The site on lactoylglutathione lyase considered here poses a mixed chemical problem. A loop bearing proline and leucine offers nonpolar surface, while the strands and loops around it present glutamine, lysine and acidic side chains. A binder has to cover the nonpolar part without leaving buried polar groups short of partners.

The target sequence is: MNTIGIGHINMRAPRAMLDRLYDFYTTVVGLKNGERPPFARFGYWLYAGDADVVHLLEASPDEERLVNVVTTIDHVAFKCEGLHAFESRLKQLGVAYKVTKIPLTGQDQLVVKDPAGNLVELNFASAGD

The starting binder, a nanobody, is: QVQLQESGGGLVQAGGSLRLSCAASGRTFSIAAMGWFRQAPGTEREFVAAIMRSDGSTYYADSVKGRFTISIDKAKNTVYLQMNSLKPEDTAVYYCAAAVSIGAGEYELYWGQGTQVTVSS

A model of the two together, with the target as the first chain:
């Protein structure tokens, strides 16, 4: 028996924050809205290609979901292509980001925060170093 | 928290081949990349080759492209450097290195003790 990969992450938030997360993950990260089963509770499934890698679900009225707090989950990473296009988009949107490199290989990374304060790492296959 | 043990160095004639190994132990699950550097007496440590643990992507210094090949055995947490068509200028102490992820875009570097490679003419 074996685990073959991560299926998805799920984020729950009140509607206003959920819509901000939707905007971030579609415009900044470049995921696409796609088909979602007709669940009773409002949400989105966001796709990288054919994979629904991010699920967004509206929190219940009595559910508290804290933002801008440090948890044991430090970040989420996405495999990306087109570093220059991503940087141009981030500048256009006025989104703060940090450029870093993986040591030894020199592969470029962009580190950003989503609207809830979660760290997002965008990893790019380097064209060479 | 990560220990690196090199082996496989030695004396070889110009045009010959050597294969270096570097076994990683400790908290190896956090290793993002492994690689090799070299240092000849009186010089700065020079990048040789590196490999991404996740997808096996490889990177080489121009001086070794086409002659050296880096590979990884994930099950053994061991990186290899196959050195072919060796030249006297390849003479150096070869150091294994590992980049260990500690956060988003944050890394620590670990180094082995080095192994001597001497290429005679």
């Amino acid at each position: 028996m074996n685990t073959i990969g991560i299926g998805h992450i799920n984020m729950r938030a009140p509607r206003a924050m959920l819509d901000r997360l939707y905007d971030f993950y579609t415009t900044v990260v470049g995921l696409k809205n796609g088909e979602r089963p007709p669940f009773a509770r409002f949400g989105y499934w966001l796709y990288a290609g054919d994979a629904d890698v991010v699920h967004l679900l509206e929190a219940s009225p009595d559910e508290e979901r804290l933002v801008n707090v440090v948890t044991t989950i430090d970040h989420v990473a996405f495999k990306c292509e087109g570093l220059h296009a991503f940087e141009s988009r981030l500048k256009q949107l006025g989104v703060a980001y940090k450029v870093t490199k993986i040591p030894l290989t020199g592969q470029d990374q962009l580190v950003v925060k989503d609207p809830a304060g979660n760290l997002v790492e965008l990893n790019f296959a380097s064209a060479g170093d | 928290q990560v220990q690196l043990q090199e082996s496989g160095g030695g004396l070889v004639q110009a045009g010959g081949s050597l294969r270096l190994s570097c076994a990683a132990s400790g908290r190896t699950f956090s290793i993002a990349a492994m690689g090799w550097f070299r240092q000849a007496p009186g010089t700065e440590r020079e990048f040789v080759a590196a490999i991404m643990r996740s997808d096996g992507s490889t990177y080489y210094a121009d001086s070794v492209k086409g002659r050296f090949t880096i590979s990884i055995d994930k099950a053994k947490n061991t990186v290899y450097l196959q050195m072919n068509s060796l030249k006297p200028e390849d003479t150096a102490v070869y150091y294994c290195a590992a980049a260990v992820s500690i956060g988003a875009g944050e890394y620590e570097l670990y180094w082995g003790q080095g192994t001597q490679v001497t290429v005679s003419s």

Residues are numbered sequentially along each chain, not by an antibody convention. Every structure and binding outcome here is computed; none is measured. Each variant is compared with the parent sequence, meaning the best design up to that point.

## Variant 1: L109I

Leu109, in the binder's CDR3, rests against the target's Pro103 and Leu104. The predicted binding outlook for L109I is likely neutral, so the parent sequence stays. Isoleucine keeps the Pro103 contact but gives up Leu104, suggesting that this position contributes little to covering the target's leucine.

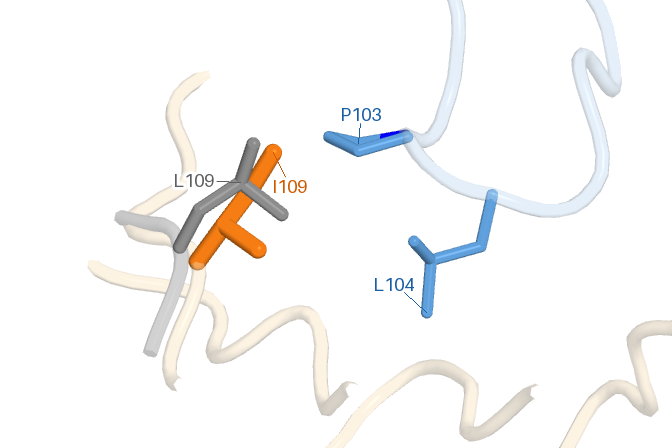
L109I beside target Pro103 and Leu104, with the old side chain gray, the new one orange and target residues blue. In every panel, a dashed line is a polar contact in that particular model; a bond that most other predictions lack is treated as absent in the text.

## Variant 2: G35Y

G35Y replaces a CDR1 glycine that only grazes the target's Leu104. Predicted binding suffers greatly, and the mutation is dropped. No reliable bound arrangement emerges. A tyrosine ring probably fills space that the target's leucine needs.

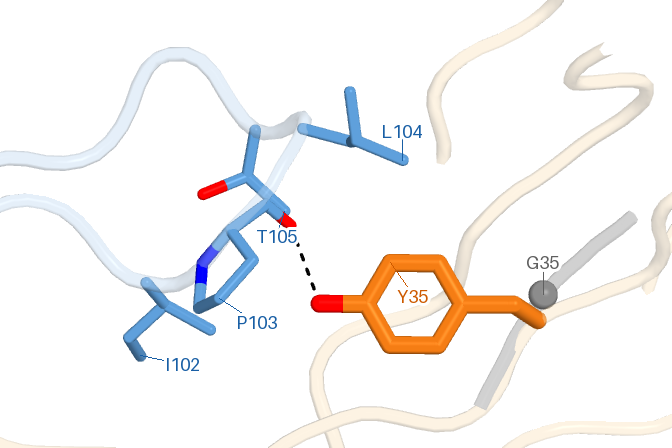
G35Y with target residues Ile102 to Thr105.

## Variant 3: A104H

The binder's Ala104, in CDR3, hydrogen-bonds through its backbone to the target's Asp74 and His75 and packs against His75, Val111 and Leu119. With A104H, predicted affinity falls sharply, and alanine stays. The complex can no longer be modelled with confidence. A methyl group seems to suit this recess, whereas an imidazole may push the backbone away from its partners.

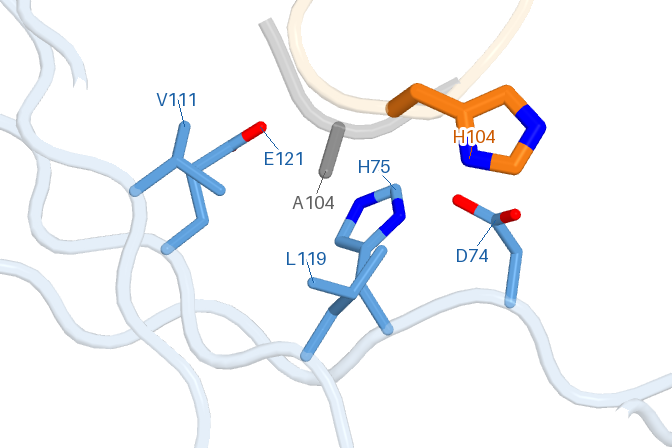
A104H amid target Asp74, His75, Val111, Leu119 and Glu121.

## Variant 4: A104Y

A104Y puts a larger aromatic ring in place of the same alanine, against the target's His75, Val111 and Leu119. The predicted outlook is strongly negative, and the parent sequence is kept. Again there is no dependable binding geometry. Aromatic rings often pack well on valine and leucine, but here there is apparently no room.

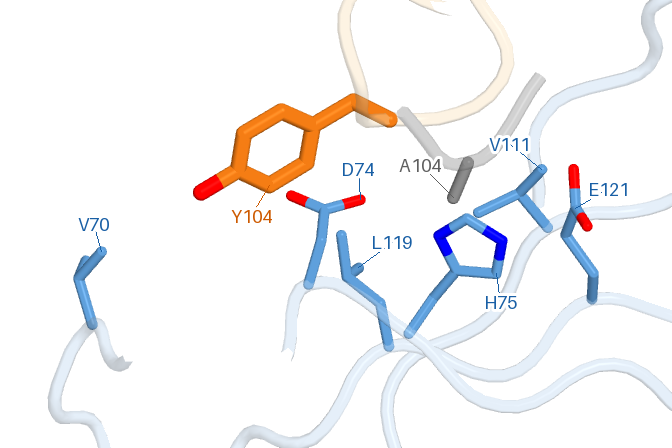
A104Y with target Val70, Asp74, His75, Val111, Leu119 and Glu121.

## Variant 5: M52N

M52N changes a CDR2 methionine that lies across the target's Ile102, Thr105 and Gln107. Predicted binding improves, and this variant becomes the parent sequence. Asn52 gives up Ile102 and Thr105 but hydrogen-bonds to Gln107 while still packing on it. The binder's Ser57 also gains a hydrogen bond to that glutamine, and its Tyr59 reaches the target's Ala127. An amide both donates and accepts hydrogen bonds, so pairing the glutamine plausibly outweighs the lost nonpolar contact.

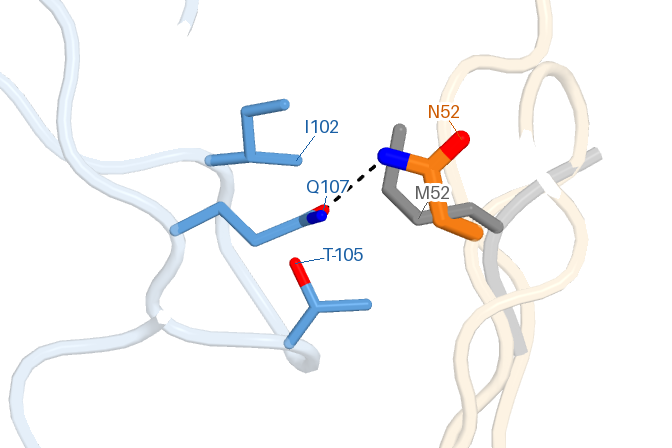
M52N beside target Ile102, Thr105 and Gln107.

## Variant 6: Y107D

The binder's Tyr107, in CDR3, packs on the target's Ile102, Pro103 and Gln109 and hydrogen-bonds to Gln109. With Y107D, predicted affinity drops steeply, and tyrosine is retained. Aspartate touches only Pro103, and the binder's Tyr59 loses the target's Ala127. A short, charged side chain presumably can neither cover the nonpolar surface nor reach the glutamine.

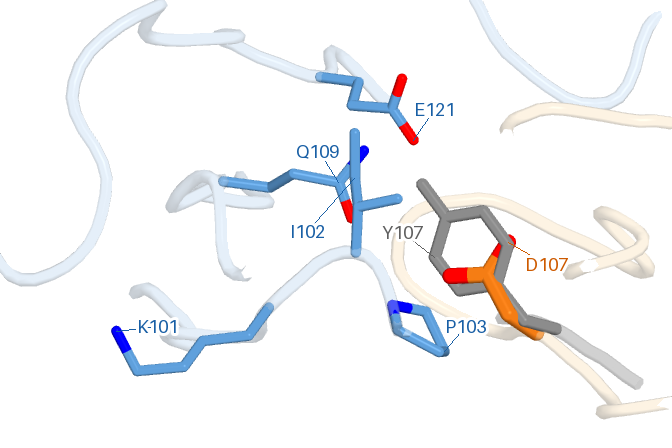
Y107D with target Lys101, Ile102, Pro103, Gln109 and Glu121.

## Variant 7: G103H

The binder's Gly103, in CDR3, makes only glancing contact with the target's Asp74, His75 and Glu121. The predicted outlook for G103H is likely positive, and the mutation joins the parent sequence. His103 packs against Asp74 and hydrogen-bonds to it, although the binder's Tyr59 leaves the target's Ala127. The gain probably comes from offering the aspartate a donor where there was no side chain.

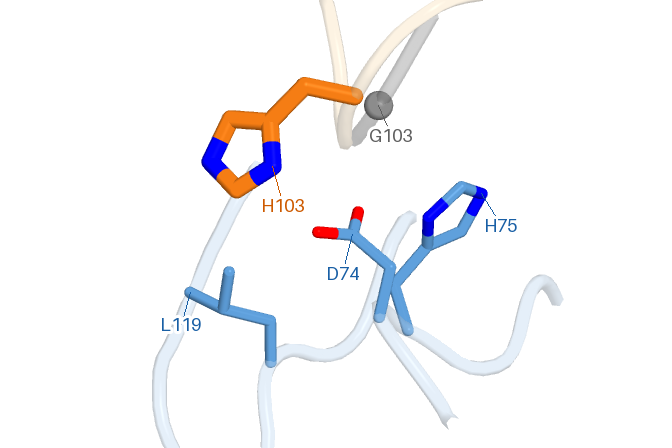
G103H near target Asp74, His75 and Leu119.

## Variant 8: L109E

L109E places a charge where the binder's leucine touches the target's Pro103 and Leu104. Predicted binding is essentially unaffected, and leucine stays. Like isoleucine, glutamate keeps only Pro103. Tolerance of such different residues suggests a peripheral position, where the carboxylate can remain in water.

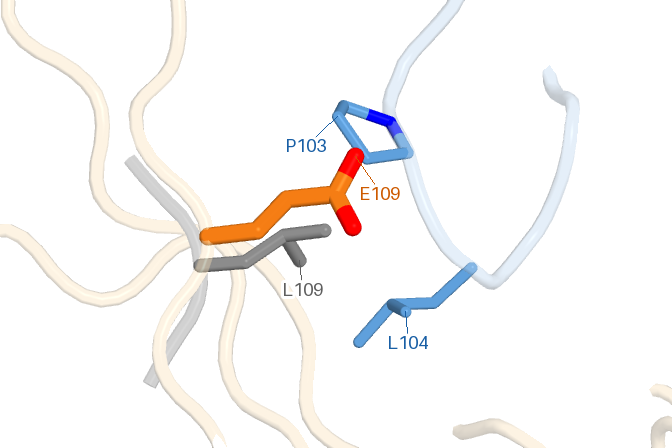
L109E beside target Pro103 and Leu104.

## Variant 9: A99N

Ala99, in the binder's CDR3, sits against the target's Pro103 and Leu104. With A99N, predicted affinity falls a long way, and the mutation is discarded. The variant finds no convincing placement on the target. Asparagine is both larger and more polar than alanine, and these nonpolar side chains likely offer its amide neither space nor a partner.

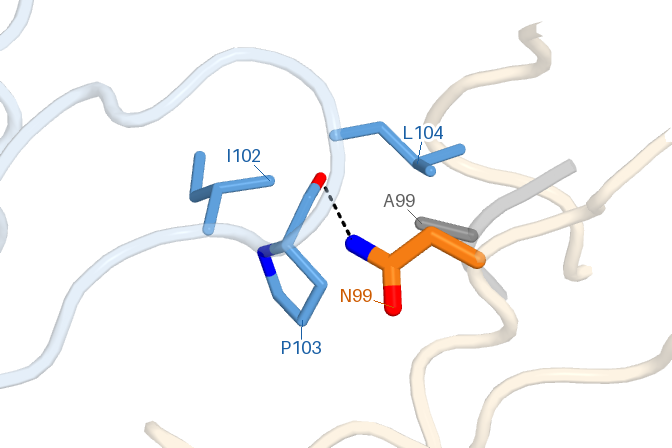
A99N with target Ile102, Pro103 and Leu104.

## Variant 10: A104K

In the current parent sequence, Ala104 has a backbone hydrogen bond to the target's Asp74 and packs on His75, Val111 and Leu119. The predicted outlook for A104K is strongly negative, so alanine remains. No trustworthy complex results, even though the target's Asp74 and Glu121 could in principle welcome a positive charge. As with histidine and tyrosine, size is the likely obstacle.

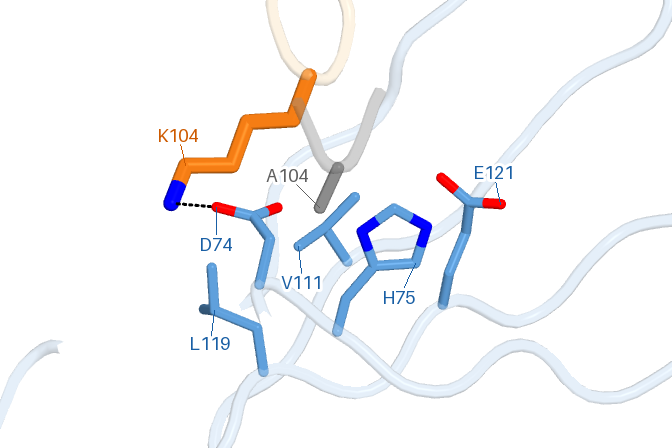
A104K amid target Asp74, His75, Val111, Leu119 and Glu121.

## Variant 11: A33Y

A33Y enlarges a CDR1 alanine that contacts the target's Leu104. Predicted binding suffers, and the parent sequence stands. Tyr33 spreads over the target's Ile102, Leu104 and Thr105. The binder's Asp55 gains a salt bridge to target Lys79, and its Gly105 a backbone hydrogen bond to target Thr100. However, the binder's Ala50 loses target Thr105, and its Asn52 parts from target Gln107 altogether. The ring seems to shift the interface, costing more than the new contacts repay.

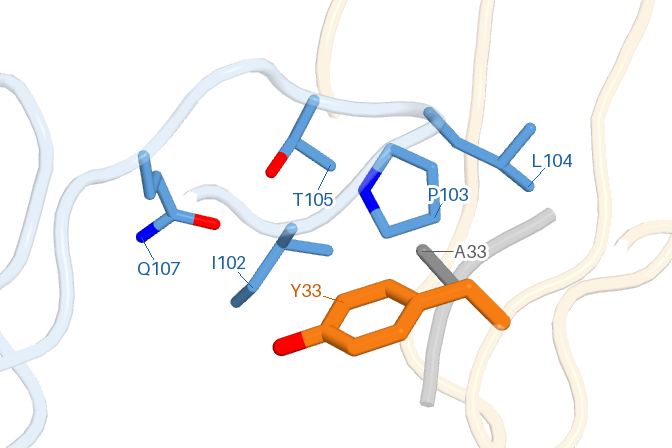
A33Y with target Ile102 to Thr105 and Gln107.

## Variant 12: H103Y

The binder's His103 packs on the target's Asp74 and hydrogen-bonds to it. With H103Y, predicted affinity falls sharply, and histidine is kept. Tyrosine still touches Asp74 but forms no hydrogen bond. Glycine lacked that bond too, at a smaller cost, so the longer ring may also crowd the aspartate or shield it from water.

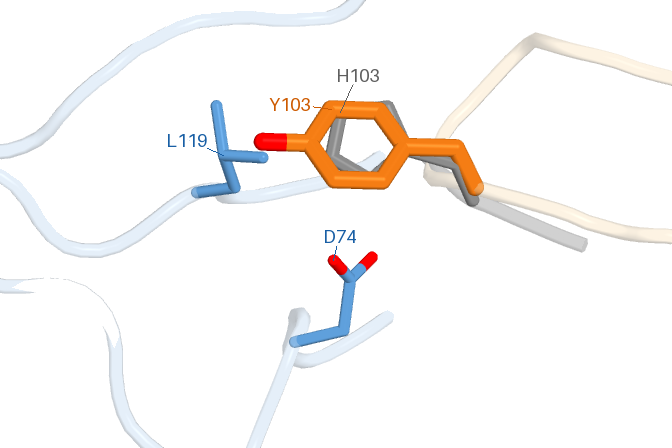
H103Y beside target Asp74 and Leu119.

## Variant 13: Y107W

Y107W enlarges the binder ring that covers the target's Ile102 and Pro103 and hydrogen-bonds to Gln109. The predicted outlook is likely negative, though less so than for aspartate, and tyrosine stays. Tryptophan keeps all the same partners, hydrogen bond included, so the contacts do not explain the decline.

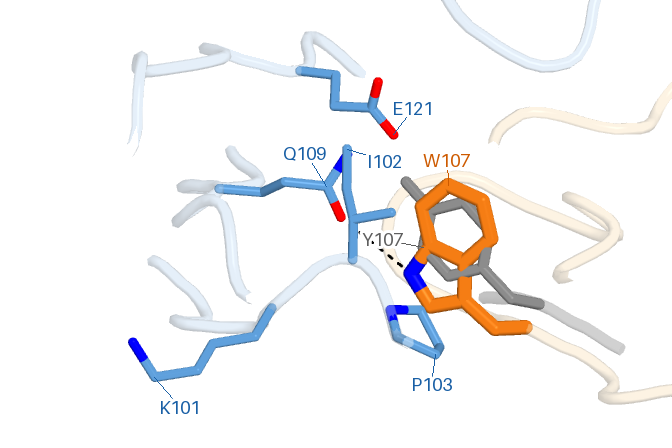
Y107W with target Lys101, Ile102, Pro103, Gln109 and Glu121.

## Variant 14: S54D and A98W

S54D changes a CDR2 serine on the fringe of the target's Lys79, and A98W a CDR3 alanine that just brushes the target's Leu104. Predicted binding improves, and both mutations enter the parent sequence. Asp54 forms a salt bridge with Lys79, while Trp98 remains only marginally in touch with Leu104. The charge pair is the more visible change, but neither mutation is tested alone, so the credit cannot be assigned.

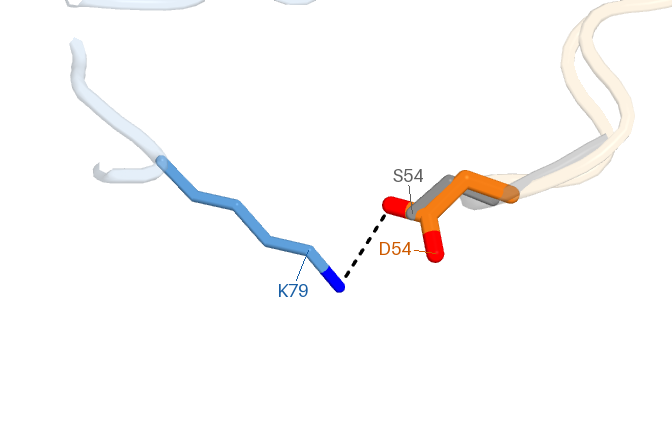
S54D beside target Lys79.

## Variant 15: A33S and I51K

A33S adds a hydroxyl to the binder alanine that contacts the target's Leu104, and I51K replaces a CDR2 isoleucine that scarcely meets the target's Thr105. Predicted affinity holds about level, and neither mutation is carried forward. Ser33 keeps Leu104 and adds a hydrogen bond to the backbone of target Pro103; Lys51 stays marginal. The new bond may merely repay the cost of taking a hydroxyl out of water, or the mutations may offset each other.

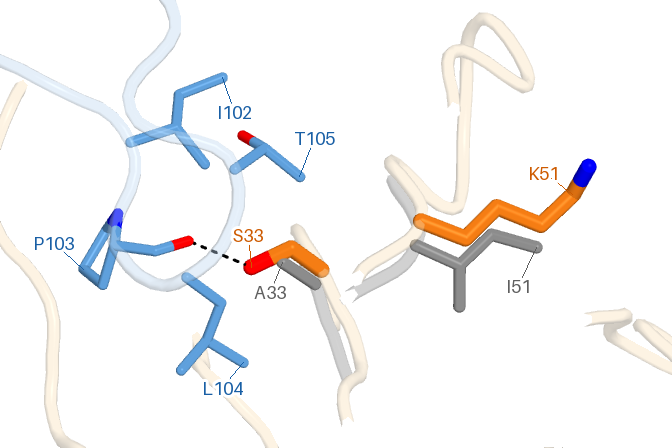
A33S and I51K with target residues Ile102 to Thr105.

## Variant 16: H103Y

H103Y is now made in the parent sequence carrying Asp54 and Trp98, where His103 still hydrogen-bonds to the target's Asp74. The predicted outlook is strongly negative, and histidine remains. Tyrosine again packs on the aspartate without bonding to it, suggesting a local mismatch that changes elsewhere do not relieve.

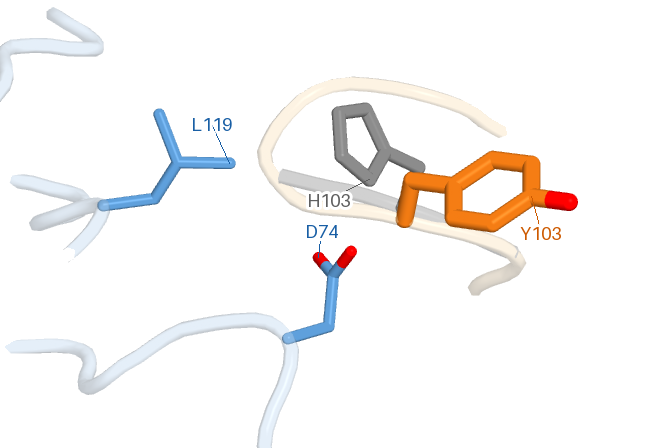
H103Y with target Asp74 and Leu119.

## Variant 17: H103G and A104L

H103G removes the binder side chain bonded to the target's Asp74. A104L enlarges the neighboring alanine, which bonds to Asp74 through its backbone and packs on target His75 and Leu119. Predicted binding suffers badly, and both mutations are dropped.

Gly103 makes no stable contact. Leu104 of the binder touches the target's His75, Val111, Leu119 and Glu121 but loses the backbone bond. The binder's Gly105 also loses its bond to target Glu121, its Tyr107 stops packing on target Gln109, and its Leu109 leaves target Pro103. Variant 7 suggests that reverting to glycine costs something, and leucine may additionally lever CDR3 out of place, but their shares cannot be separated.

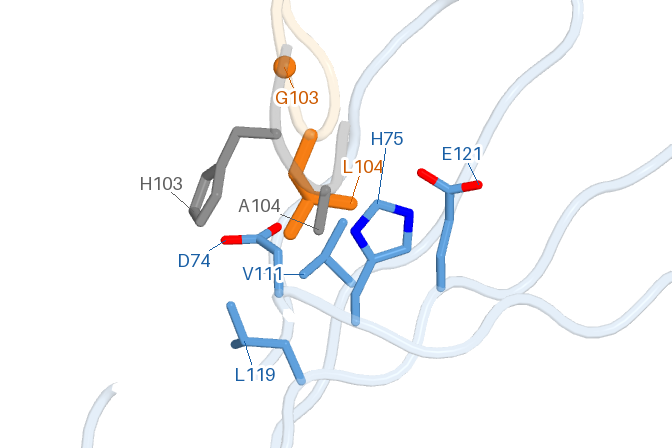
H103G and A104L amid target Asp74, His75, Val111, Leu119 and Glu121.

## Variant 18: G105Y

The binder's Gly105, in CDR3, makes a backbone hydrogen bond to the target's Glu121. With G105Y, predicted affinity falls steeply, and glycine is retained. Tyr105 packs on the target's Lys98, Thr100 and Val111, but the backbone bond disappears. So do the salt bridge from binder Asp54 to target Lys79 and the packing of binder Ala104 on target Leu119 and binder Tyr107 on target Gln109. Glycine probably permits a close approach that a ring prevents.

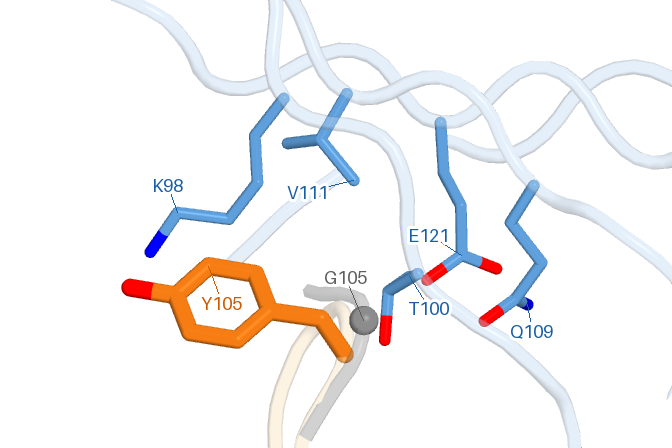
G105Y with target Lys98, Thr100, Gln109, Val111 and Glu121.

## What the target asks of a binder

The best design comes from variant 14 and carries M52N, S54D, A98W and G103H. It is predicted to bind far better than the starting nanobody, with a confidently modelled interface.

Its sequence is: QVQLQESGGGLVQAGGSLRLSCAASGRTFSIAAMGWFRQAPGTEREFVAAINRDDGSTYYADSVKGRFTISIDKAKNTVYLQMNSLKPEDTAVYYCAWAVSIHAGEYELYWGQGTQVTVSS

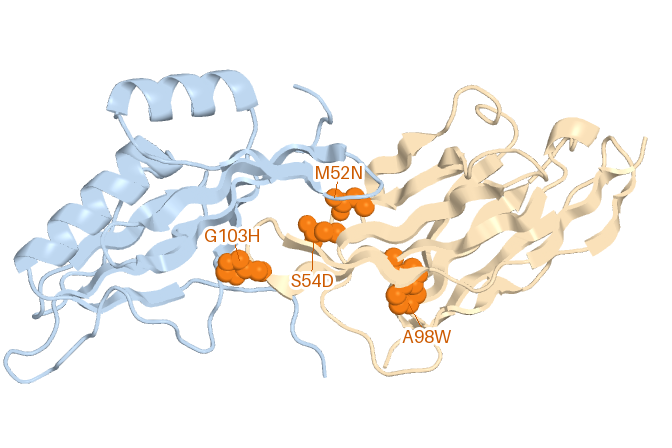
The final complex, with the target pale blue, the binder pale orange and side chains that differ from the start as orange spheres.

Around the target's Pro103 and Leu104, the predictions favor a close-fitting nonpolar cradle, built from the binder's Ala33, Phe37, Ala50, Ala97 and Ala99. Binder positions 33, 35 and 99 appear best kept small, while position 109 tolerates varied chemistry. The binder's Tyr107 is preferred to aspartate or tryptophan for covering the target's Ile102 and Pro103 and bonding to Gln109.

For the target's polar groups, the predictions favor matched partners. Gln107 is hydrogen-bonded by the binder's Asn52, Asp55, Ser57 and Tyr59, and Asp74 by its His103. The binder's Asp54 pairs with target Lys79, though its benefit is not separated from that of Trp98.

Finally, the predictions favor alanine at binder position 104 and glycine at 105, which let the CDR3 backbone reach the target's Asp74 and Glu121. The changes to avoid are added bulk at these positions or within the cradle, and tyrosine in place of His103. Extra contacts appear to be a poor bargain when they displace the hydrogen bonds already in place.